Biochemist: The target is immunoglobulin domain-containing protein oig-4 from Caenorhabditis elegans.

Target sequence: RGGRRGGKGKGKSNLQFAQVAEFSLVQTVLSDNRSAQIITGSHFSQTYRLGYKLLIICKARGDPRPTIKWYKEGAEIQPKASIHYYEKPIENDTIWSKLEVDPATMGDQGVYACVANNPHGVMAKNFKAEYTY

Starting minibinder: MQDFDVQVNPSRDSTEAIVDALERLEERGQPALLRAVLHAILRQNPERGREVAEELERRRRERQ

Folding the sequences together gives this model.
């Protein structure tokens, strides 16, 4: 199958080329819909109170359904007493994932990432967690 | 710091294109995201991941 990426159009997205550009974009999206895509997630800025929960959510779609892994400062986060993972498969192509840190402490501040992965691609988004007193 | 996302396709993108995308993350102060994506590539396709890692290191040495 043509898992072909669409052409790069620097000025080809203007309105007078909208039908051609939109047609190419739609065909490209349909051709590449198999690769893992993060379609929704928490806001980038995540403020939490010390001793309360830090919650970050990520939802990804792809064919086959992607896996999601959580990273903090570039290292894969491992299960431990304060860290909980929740996952819910949705349809045949989508996964919802939540990282929960409860209770969250000063050491839980930093840059987190959700990484969605399947055989056809990798997509990642970052989140900045900061505490308040 | 600004939010970033990054998307690469190891089965279609050339090693050069993937490395270009990863270097942009590093240049914009996102080395943690670079490490996470490289880890994902290495886990899924170790040969491609090694190629990407080696090219990243080669470019770093050439900049010195």
């Amino acid at each position: 199958r043509g898992g072909r990426r669409g052409g790069k159009g620097k000025g080809k997205s203007n309105l007078q080329f909208a039908q051609v550009a939109e047609f190419s974009l739609v065909q490209t999206v349909l051709s590449d819909n198999r690769s893992a895509q993060i379609i929704t997630g928490s806001h980038f800025s995540q403020t939490y109170r010390l001793g309360y929960k830090l919650l970050i959510i990520c939802k990804a779609r792809g064919d086959p359904r992607p896996t999601i892994k959580w990273y903090k400062e570039g290292a894969e986060i491992q299960p431990k007493a304060s860290i909980h993972y929740y996952e819910k498969p949705i349809e045949n192509d989508t996964i919802w994932s939540k990282l929960e840190v409860d209770p969250a402490t000063m050491g839980d501040q930093g840059v987190y990432a959700c990484v969605a992965n399947n055989p056809h691609g990798v997509m990642a988004k970052n989140f900045k967690a900061e505490y308040t007193y | 710091m600004q939010d970033f996302d990054v998307q690469v396709n190891p089965s279609r993108d050339s090693t050069e294109a993937i490395v270009d995308a990863l270097e942009r993350l590093e240049e914009r102060g996102q080395p943690a995201l670079l490490r996470a994506v490289l880890h994902a590539i290495l886990r899924q396709n170790p040969e491609r991941g090694r190629e990407v890692a080696e090219e990243l290191e080669r470019r770093r040495r050439e900049r010195q």

Structural biologist: Every structure described here, and every gain, loss or tie, is a computational estimate rather than a measurement.

Biochemist: The first candidate makes the binder swaps R12E and Q44A. How does it fare?

Structural biologist: It ranks about level with the start, which remains the reference, our best design so far. Binder loop residue R12 forms a salt bridge with target D32, which glutamate cannot replace. In the binder's second helix, alanine gives up Q44's hydrogen bonds to the backbone of target N118 and P119. New packing of the binder's strand against target F23 may offset these losses.

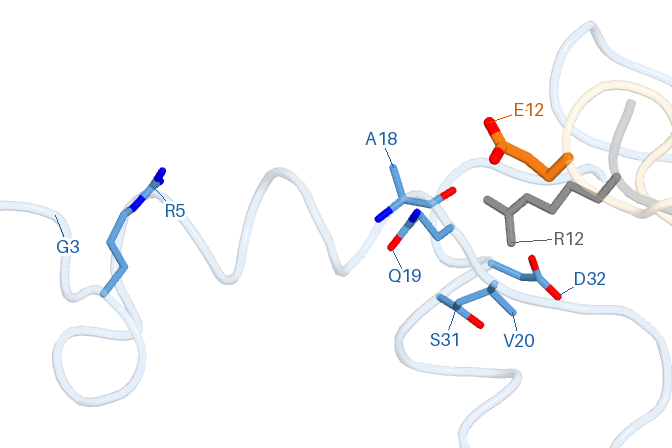
R12E is shown with the old side chain in gray, the new one in orange, and target residues including A18, Q19, V20 and D32 in blue. In every panel, a dashed line is a polar contact in that particular model; the description keeps to bonds found in a majority of the models.

Biochemist: What about V8F, in that strand?

Structural biologist: Predicted binding is slightly weaker, so valine stays. Binder V8 pairs with target V122 through backbone hydrogen bonding. The phenylalanine version cannot be placed with confidence, which leaves the cause uncertain.

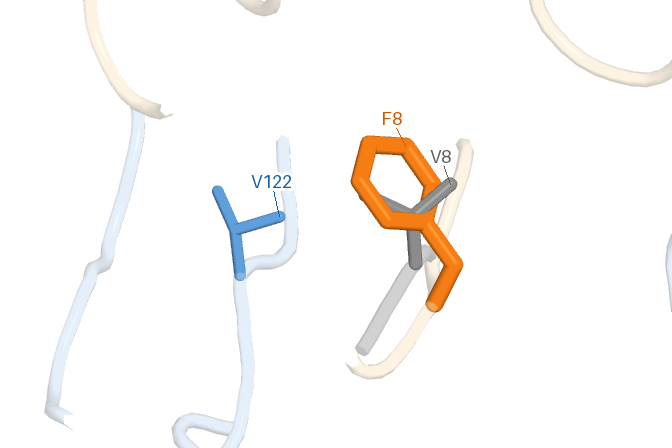
V8F is shown with target V122, the old binder laid onto the new pose.

Biochemist: And R43Q together with N45Y?

Structural biologist: That pair comes out ahead and becomes the reference. R43, in the binder's second helix, puts a positive charge near target K69, and neutral glutamine presumably relieves the repulsion. In the following loop, binder N45 has no lasting contact, whereas the longer tyrosine hydrogen-bonds to the backbone of target N118 and P119. The binder also shifts, and either swap could account for the gain.

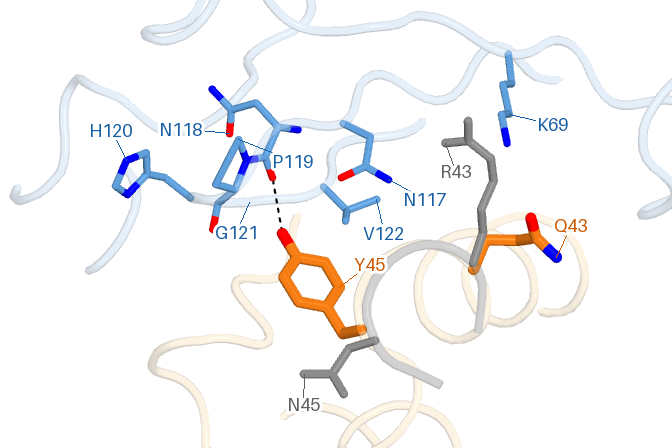
N45Y and R43Q are shown with target K69 and the stretch from N117 to V122.

Biochemist: What does D5E do on that background?

Structural biologist: It is predicted to be harmless but no real help, and is not kept. On the binder's strand, D5 rests against target M123 and K125. The longer glutamate forms a salt bridge with target K125 and hydrogen bonds with Q16 and Q19, but leaves M123. The added polar contacts bring no net advantage.

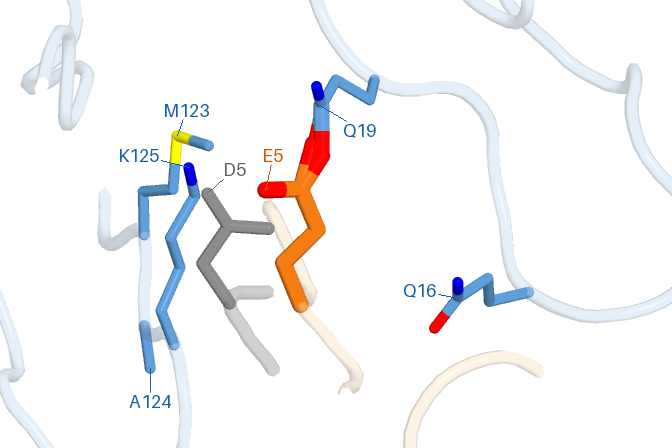
D5E is shown among target Q16, Q19, M123 and K125.

Biochemist: Suppose F4G, Q7A and Q30E come together.

Structural biologist: Expected affinity hardly changes, and the reference stands. In the binder's strand, position 4 loses its backbone pairing with target N126, while position 7 loses hydrogen bonds to target S35 and A36 but still touches M123. Binder loop residue 30 also loses its hydrogen bond to target N126. Fresh contacts, such as binder N9 with target D32, may compensate.

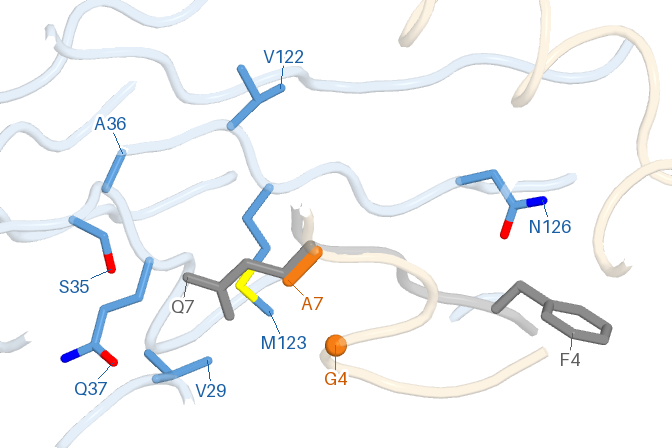
Q7A and F4G are shown with target S35, A36, M123 and N126.

Biochemist: How do Q2L and H39V compare?

Structural biologist: That candidate ranks worse and is dropped. Binder loop position 2 only grazes the target either way. H39, in the binder's second helix, hydrogen-bonds to target Y71 and lies against both Y71 and E76, while valine keeps only the Y71 packing. Losing histidine's polar ring is the likelier cause, though the swaps are not separated.

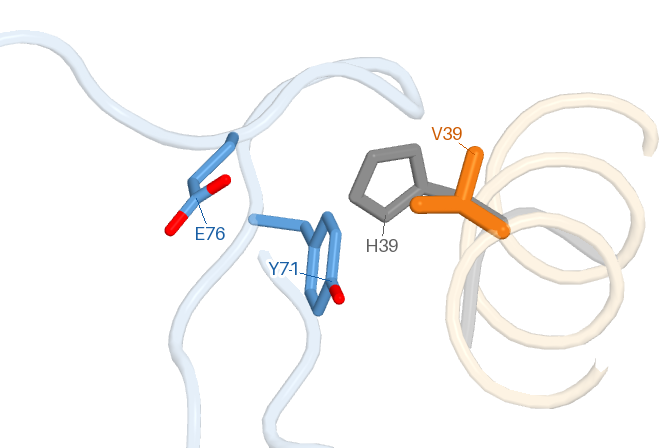
H39V is shown beside target Y71 and E76.

Biochemist: What happens with A32N, in the same helix?

Structural biologist: It is expected to reduce affinity, so alanine stays. Binder A32 nestles against target E73 and V111. Asparagine adds a hydrogen bond to target E73 and touches G74, but leaves the hydrophobic V111, and neighboring binder L33 loses target N126. A small nonpolar side chain seems to fit this spot better.

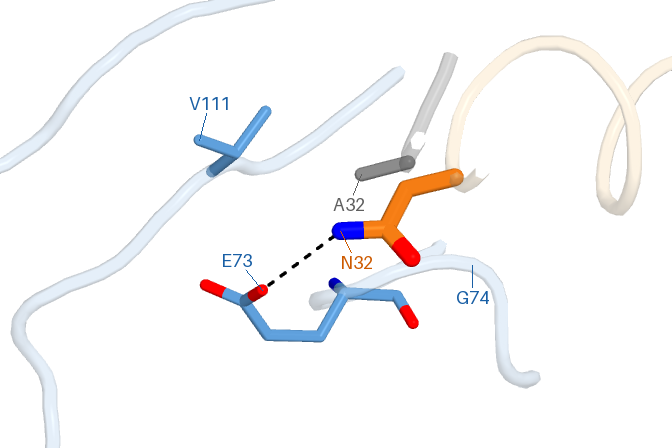
A32N is shown with target E73, G74 and V111.

Biochemist: And P10M with R24Y?

Structural biologist: Predicted binding is far stronger, making this the reference. Binder loop residue P10 leans on target V122, but proline has no backbone NH to donate. Methionine has one, and it pairs backbone to backbone with target H120 while contacting H120 and G121. The pose shifts, and binder S11 also bonds to target H120. Y24, in the binder's first helix, makes no consistent contact, so the contacts suggest position 10 matters more.

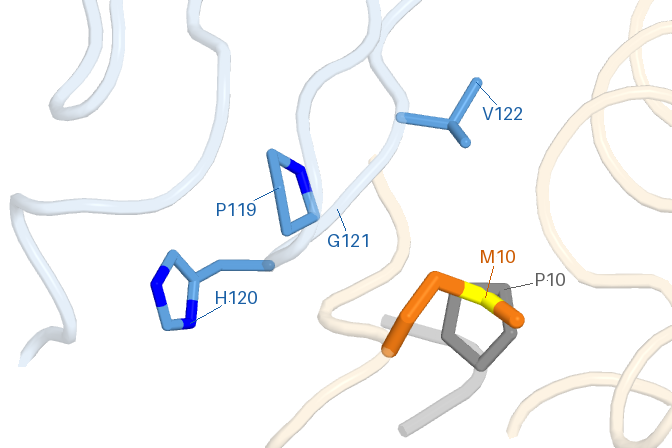
P10M is shown alongside target P119, H120, G121 and V122.

Biochemist: What comes of combining D5E, Q7A and Y24R?

Structural biologist: The combination ranks better, and all three swaps enter the reference. The contacts do little to explain why. Binder E5 keeps aspartate's packing and its salt bridge with target K125, binder A7 touches target M123 as glutamine does, and the restored binder R24 merely brushes target F23. The pose moves, and no single swap can take the credit.

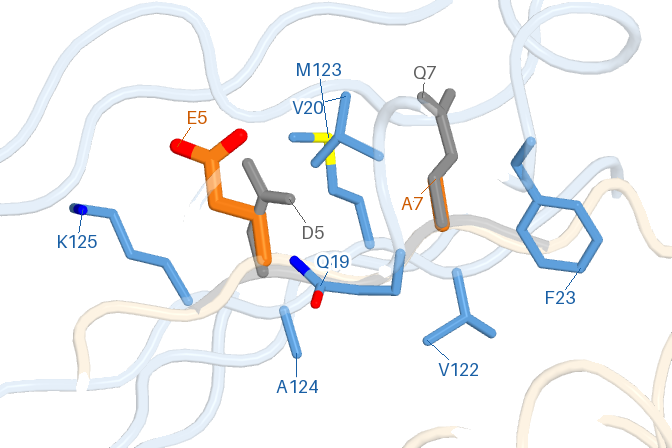
D5E and Q7A are shown with target M123, A124 and K125, the old binder laid onto the new pose.

Biochemist: What about F4G by itself now?

Structural biologist: It comes out slightly ahead and is carried forward. This time binder G4 preserves the backbone hydrogen bonding to target N126, so the aromatic ring appears dispensable. As the binder shifts, its D3 loses a salt bridge with target K125 and its E5 leaves target M123, so the small gain has no obvious source in the contacts.

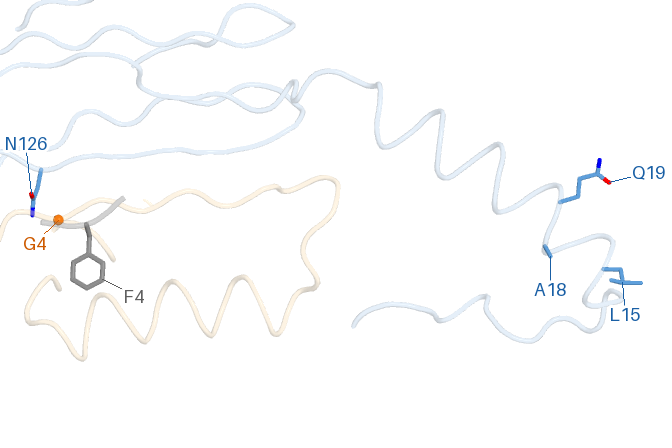
F4G is shown with target L15, A18, Q19 and N126.

Biochemist: And D3P, next door?

Structural biologist: It is predicted to be slightly helpful and joins the reference. Both residues sit against target F44 from the loop preceding the binder's strand. Proline's nonpolar ring may suit that aromatic surface better than a carboxylate, or it may steady the loop.

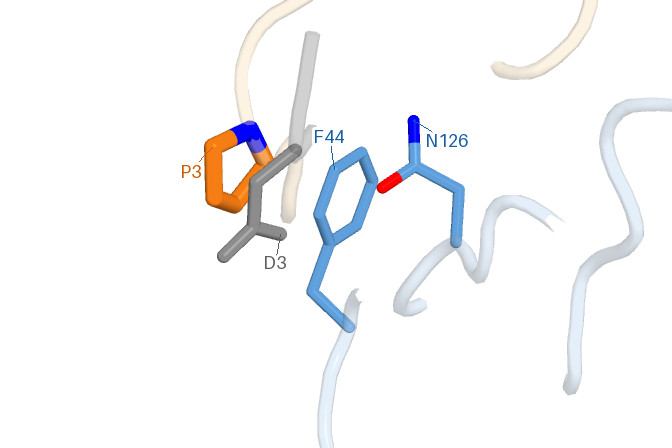
D3P is shown near target F44 and N126.

Biochemist: How does M10H do?

Structural biologist: It ranks far worse, so methionine stays. Histidine keeps the backbone pairing with target H120 and even adds a hydrogen bond to target N117. However, the pose shifts: binder M1 leaves target V111, binder P3 leaves target F44, and binder G4 loses a hydrogen bond to target N126. Accommodating the ring may cost the grip at the strand's other end.

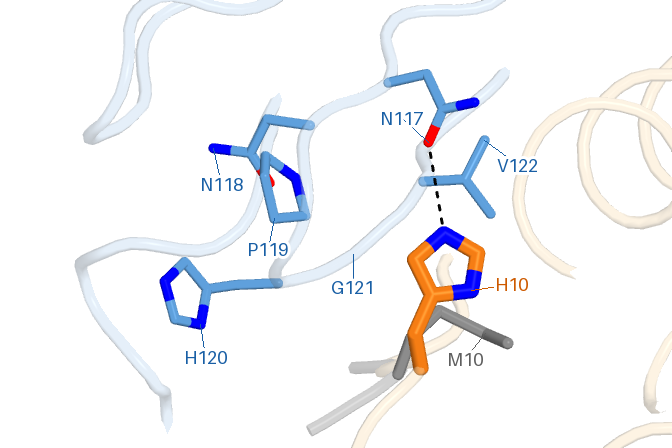
M10H is shown with target N117, H120, G121 and V122.

Biochemist: What about H39M and A40F in the second helix?

Structural biologist: Together they are expected to reduce affinity sharply, and neither is kept. Methionine touches target Y71 and A75 but lacks histidine's hydrogen bond to Y71. Binder A40 scarcely reaches the target, whereas phenylalanine presses against target Y71, V115, N117 and V122. That bulk may displace the binder, whose N-terminal contacts with target V111 and F44 disappear, but either swap could be responsible.

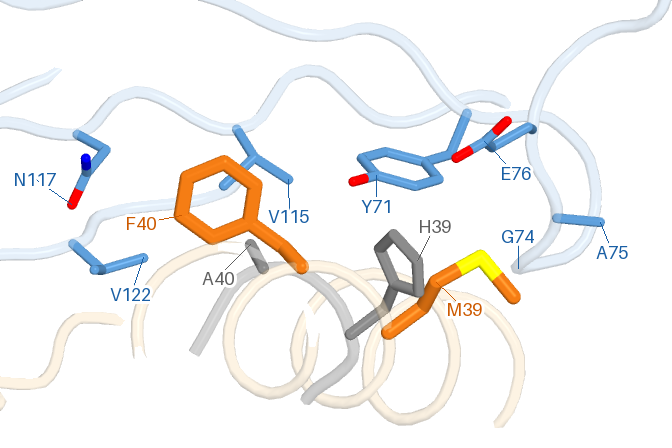
H39M and A40F are shown among target Y71, A75, E76, V115, N117 and V122.

Biochemist: And V8Q paired with Y45S?

Structural biologist: That candidate falls far behind in the prediction and is set aside. Binder Q8 loses valine's backbone pairing with target V122. Binder Y45 bonds to the backbone of target N118 and G121 and covers P119 and V122, while the short serine holds on to none of them. The binder adopts a different pose, plausibly because both footholds go at once.

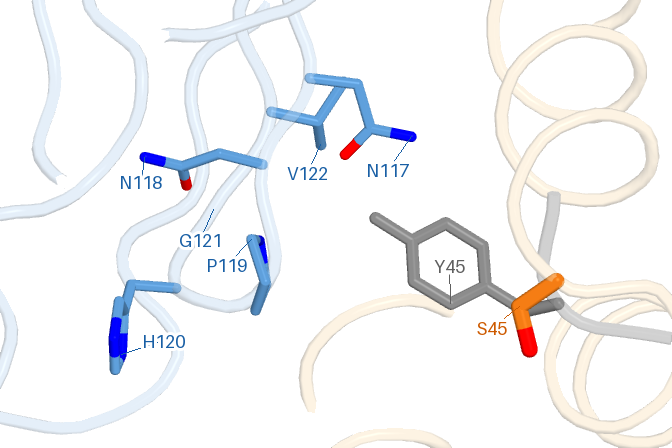
Y45S is shown with target N118, P119, G121 and V122.

Biochemist: What if M10P alone restores the original proline?

Structural biologist: Predicted binding is far weaker, and the reference keeps M10. Proline touches target V122 again but forfeits the backbone pairing with target H120, and the binder's N-terminus loses contacts too. This isolates position 10 as important. The missing NH is a plausible cause, but since histidine has one and also fares badly, the side chain probably matters as well.

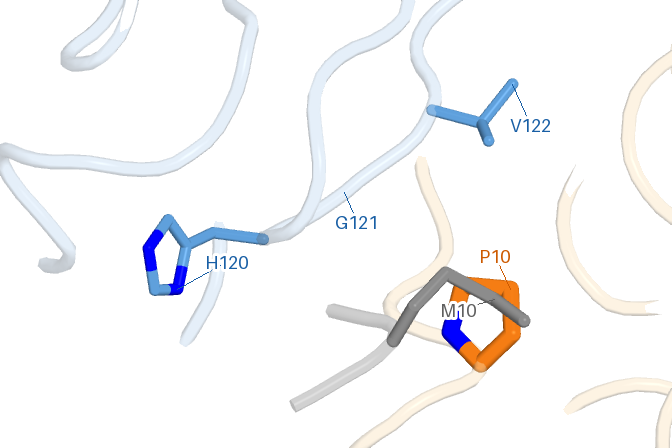
M10P is shown beside target H120, G121 and V122.

Biochemist: How about S11H, R24G and A36I?

Structural biologist: The set is predicted to be harmful and is not adopted. Binder loop residue H11 still hydrogen-bonds to target H120 but loses serine's backbone pairing with it. Binder position 24 has no stable contact either way, though glycine could destabilize its helix. In the second helix, binder A36 touches target Y71, and isoleucine extends to G74 and V115, while binder A32 and L33 each lose packing. That hints at crowding, but the three effects cannot be separated.

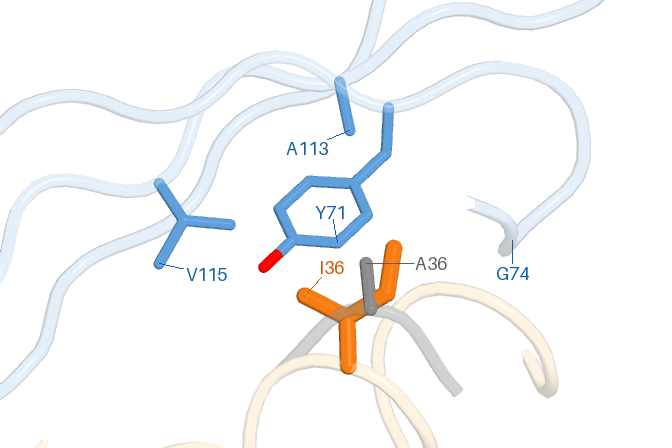
A36I is shown with target Y71, G74, A113 and V115.

Biochemist: Which design is best overall?

Structural biologist: The reference reached with D3P, which also carries F4G, D5E, Q7A, P10M, R43Q and N45Y. It ranks far better than the start, and its interface is predicted with confidence.

Final sequence: MQPGEVAVNMSRDSTEAIVDALERLEERGQPALLRAVLHAILQQYPERGREVAEELERRRRERQ

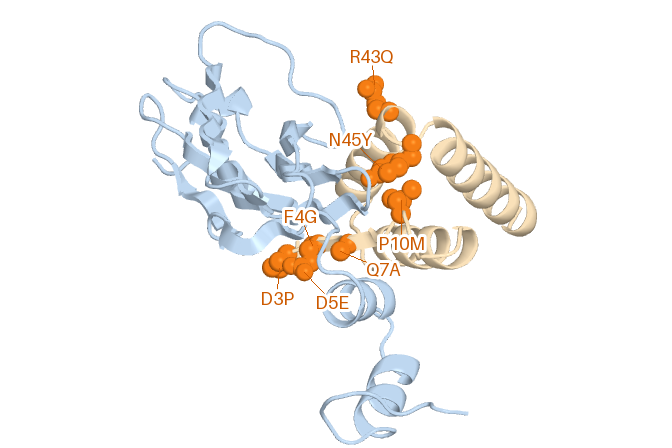
The whole final complex is shown with the target in pale blue, the binder in pale orange, and side chains that differ from the start as orange spheres.

Biochemist: So what does this target want from a binder?

Structural biologist: The predictions favor a binder strand whose positions 4, 6 and 8 pair with the backbone of target N126, A124 and V122, extended by binder M10 and S11 pairing with target H120. Along that strand, glycine suffices at 4 and alanine at 7, valine suits 8, and an acidic residue at 5 meets target K125. Just before it, nonpolar binder M1 and P3 cover target V111 and F44.

On the binder's second helix, they favor small residues at 32 and, less certainly, 36 and 40, with histidine at 39 to bond with target Y71. A neutral residue at binder 43 near target K69 and a tyrosine at binder 45 reaching target N118 to V122 are favored as a pair.

They argue against proline or histidine at binder 10, asparagine at 32, and replacing V8 and Y45 together with glutamine and serine. More broadly, they disfavor swaps that gain local contacts while loosening the rest of the interface.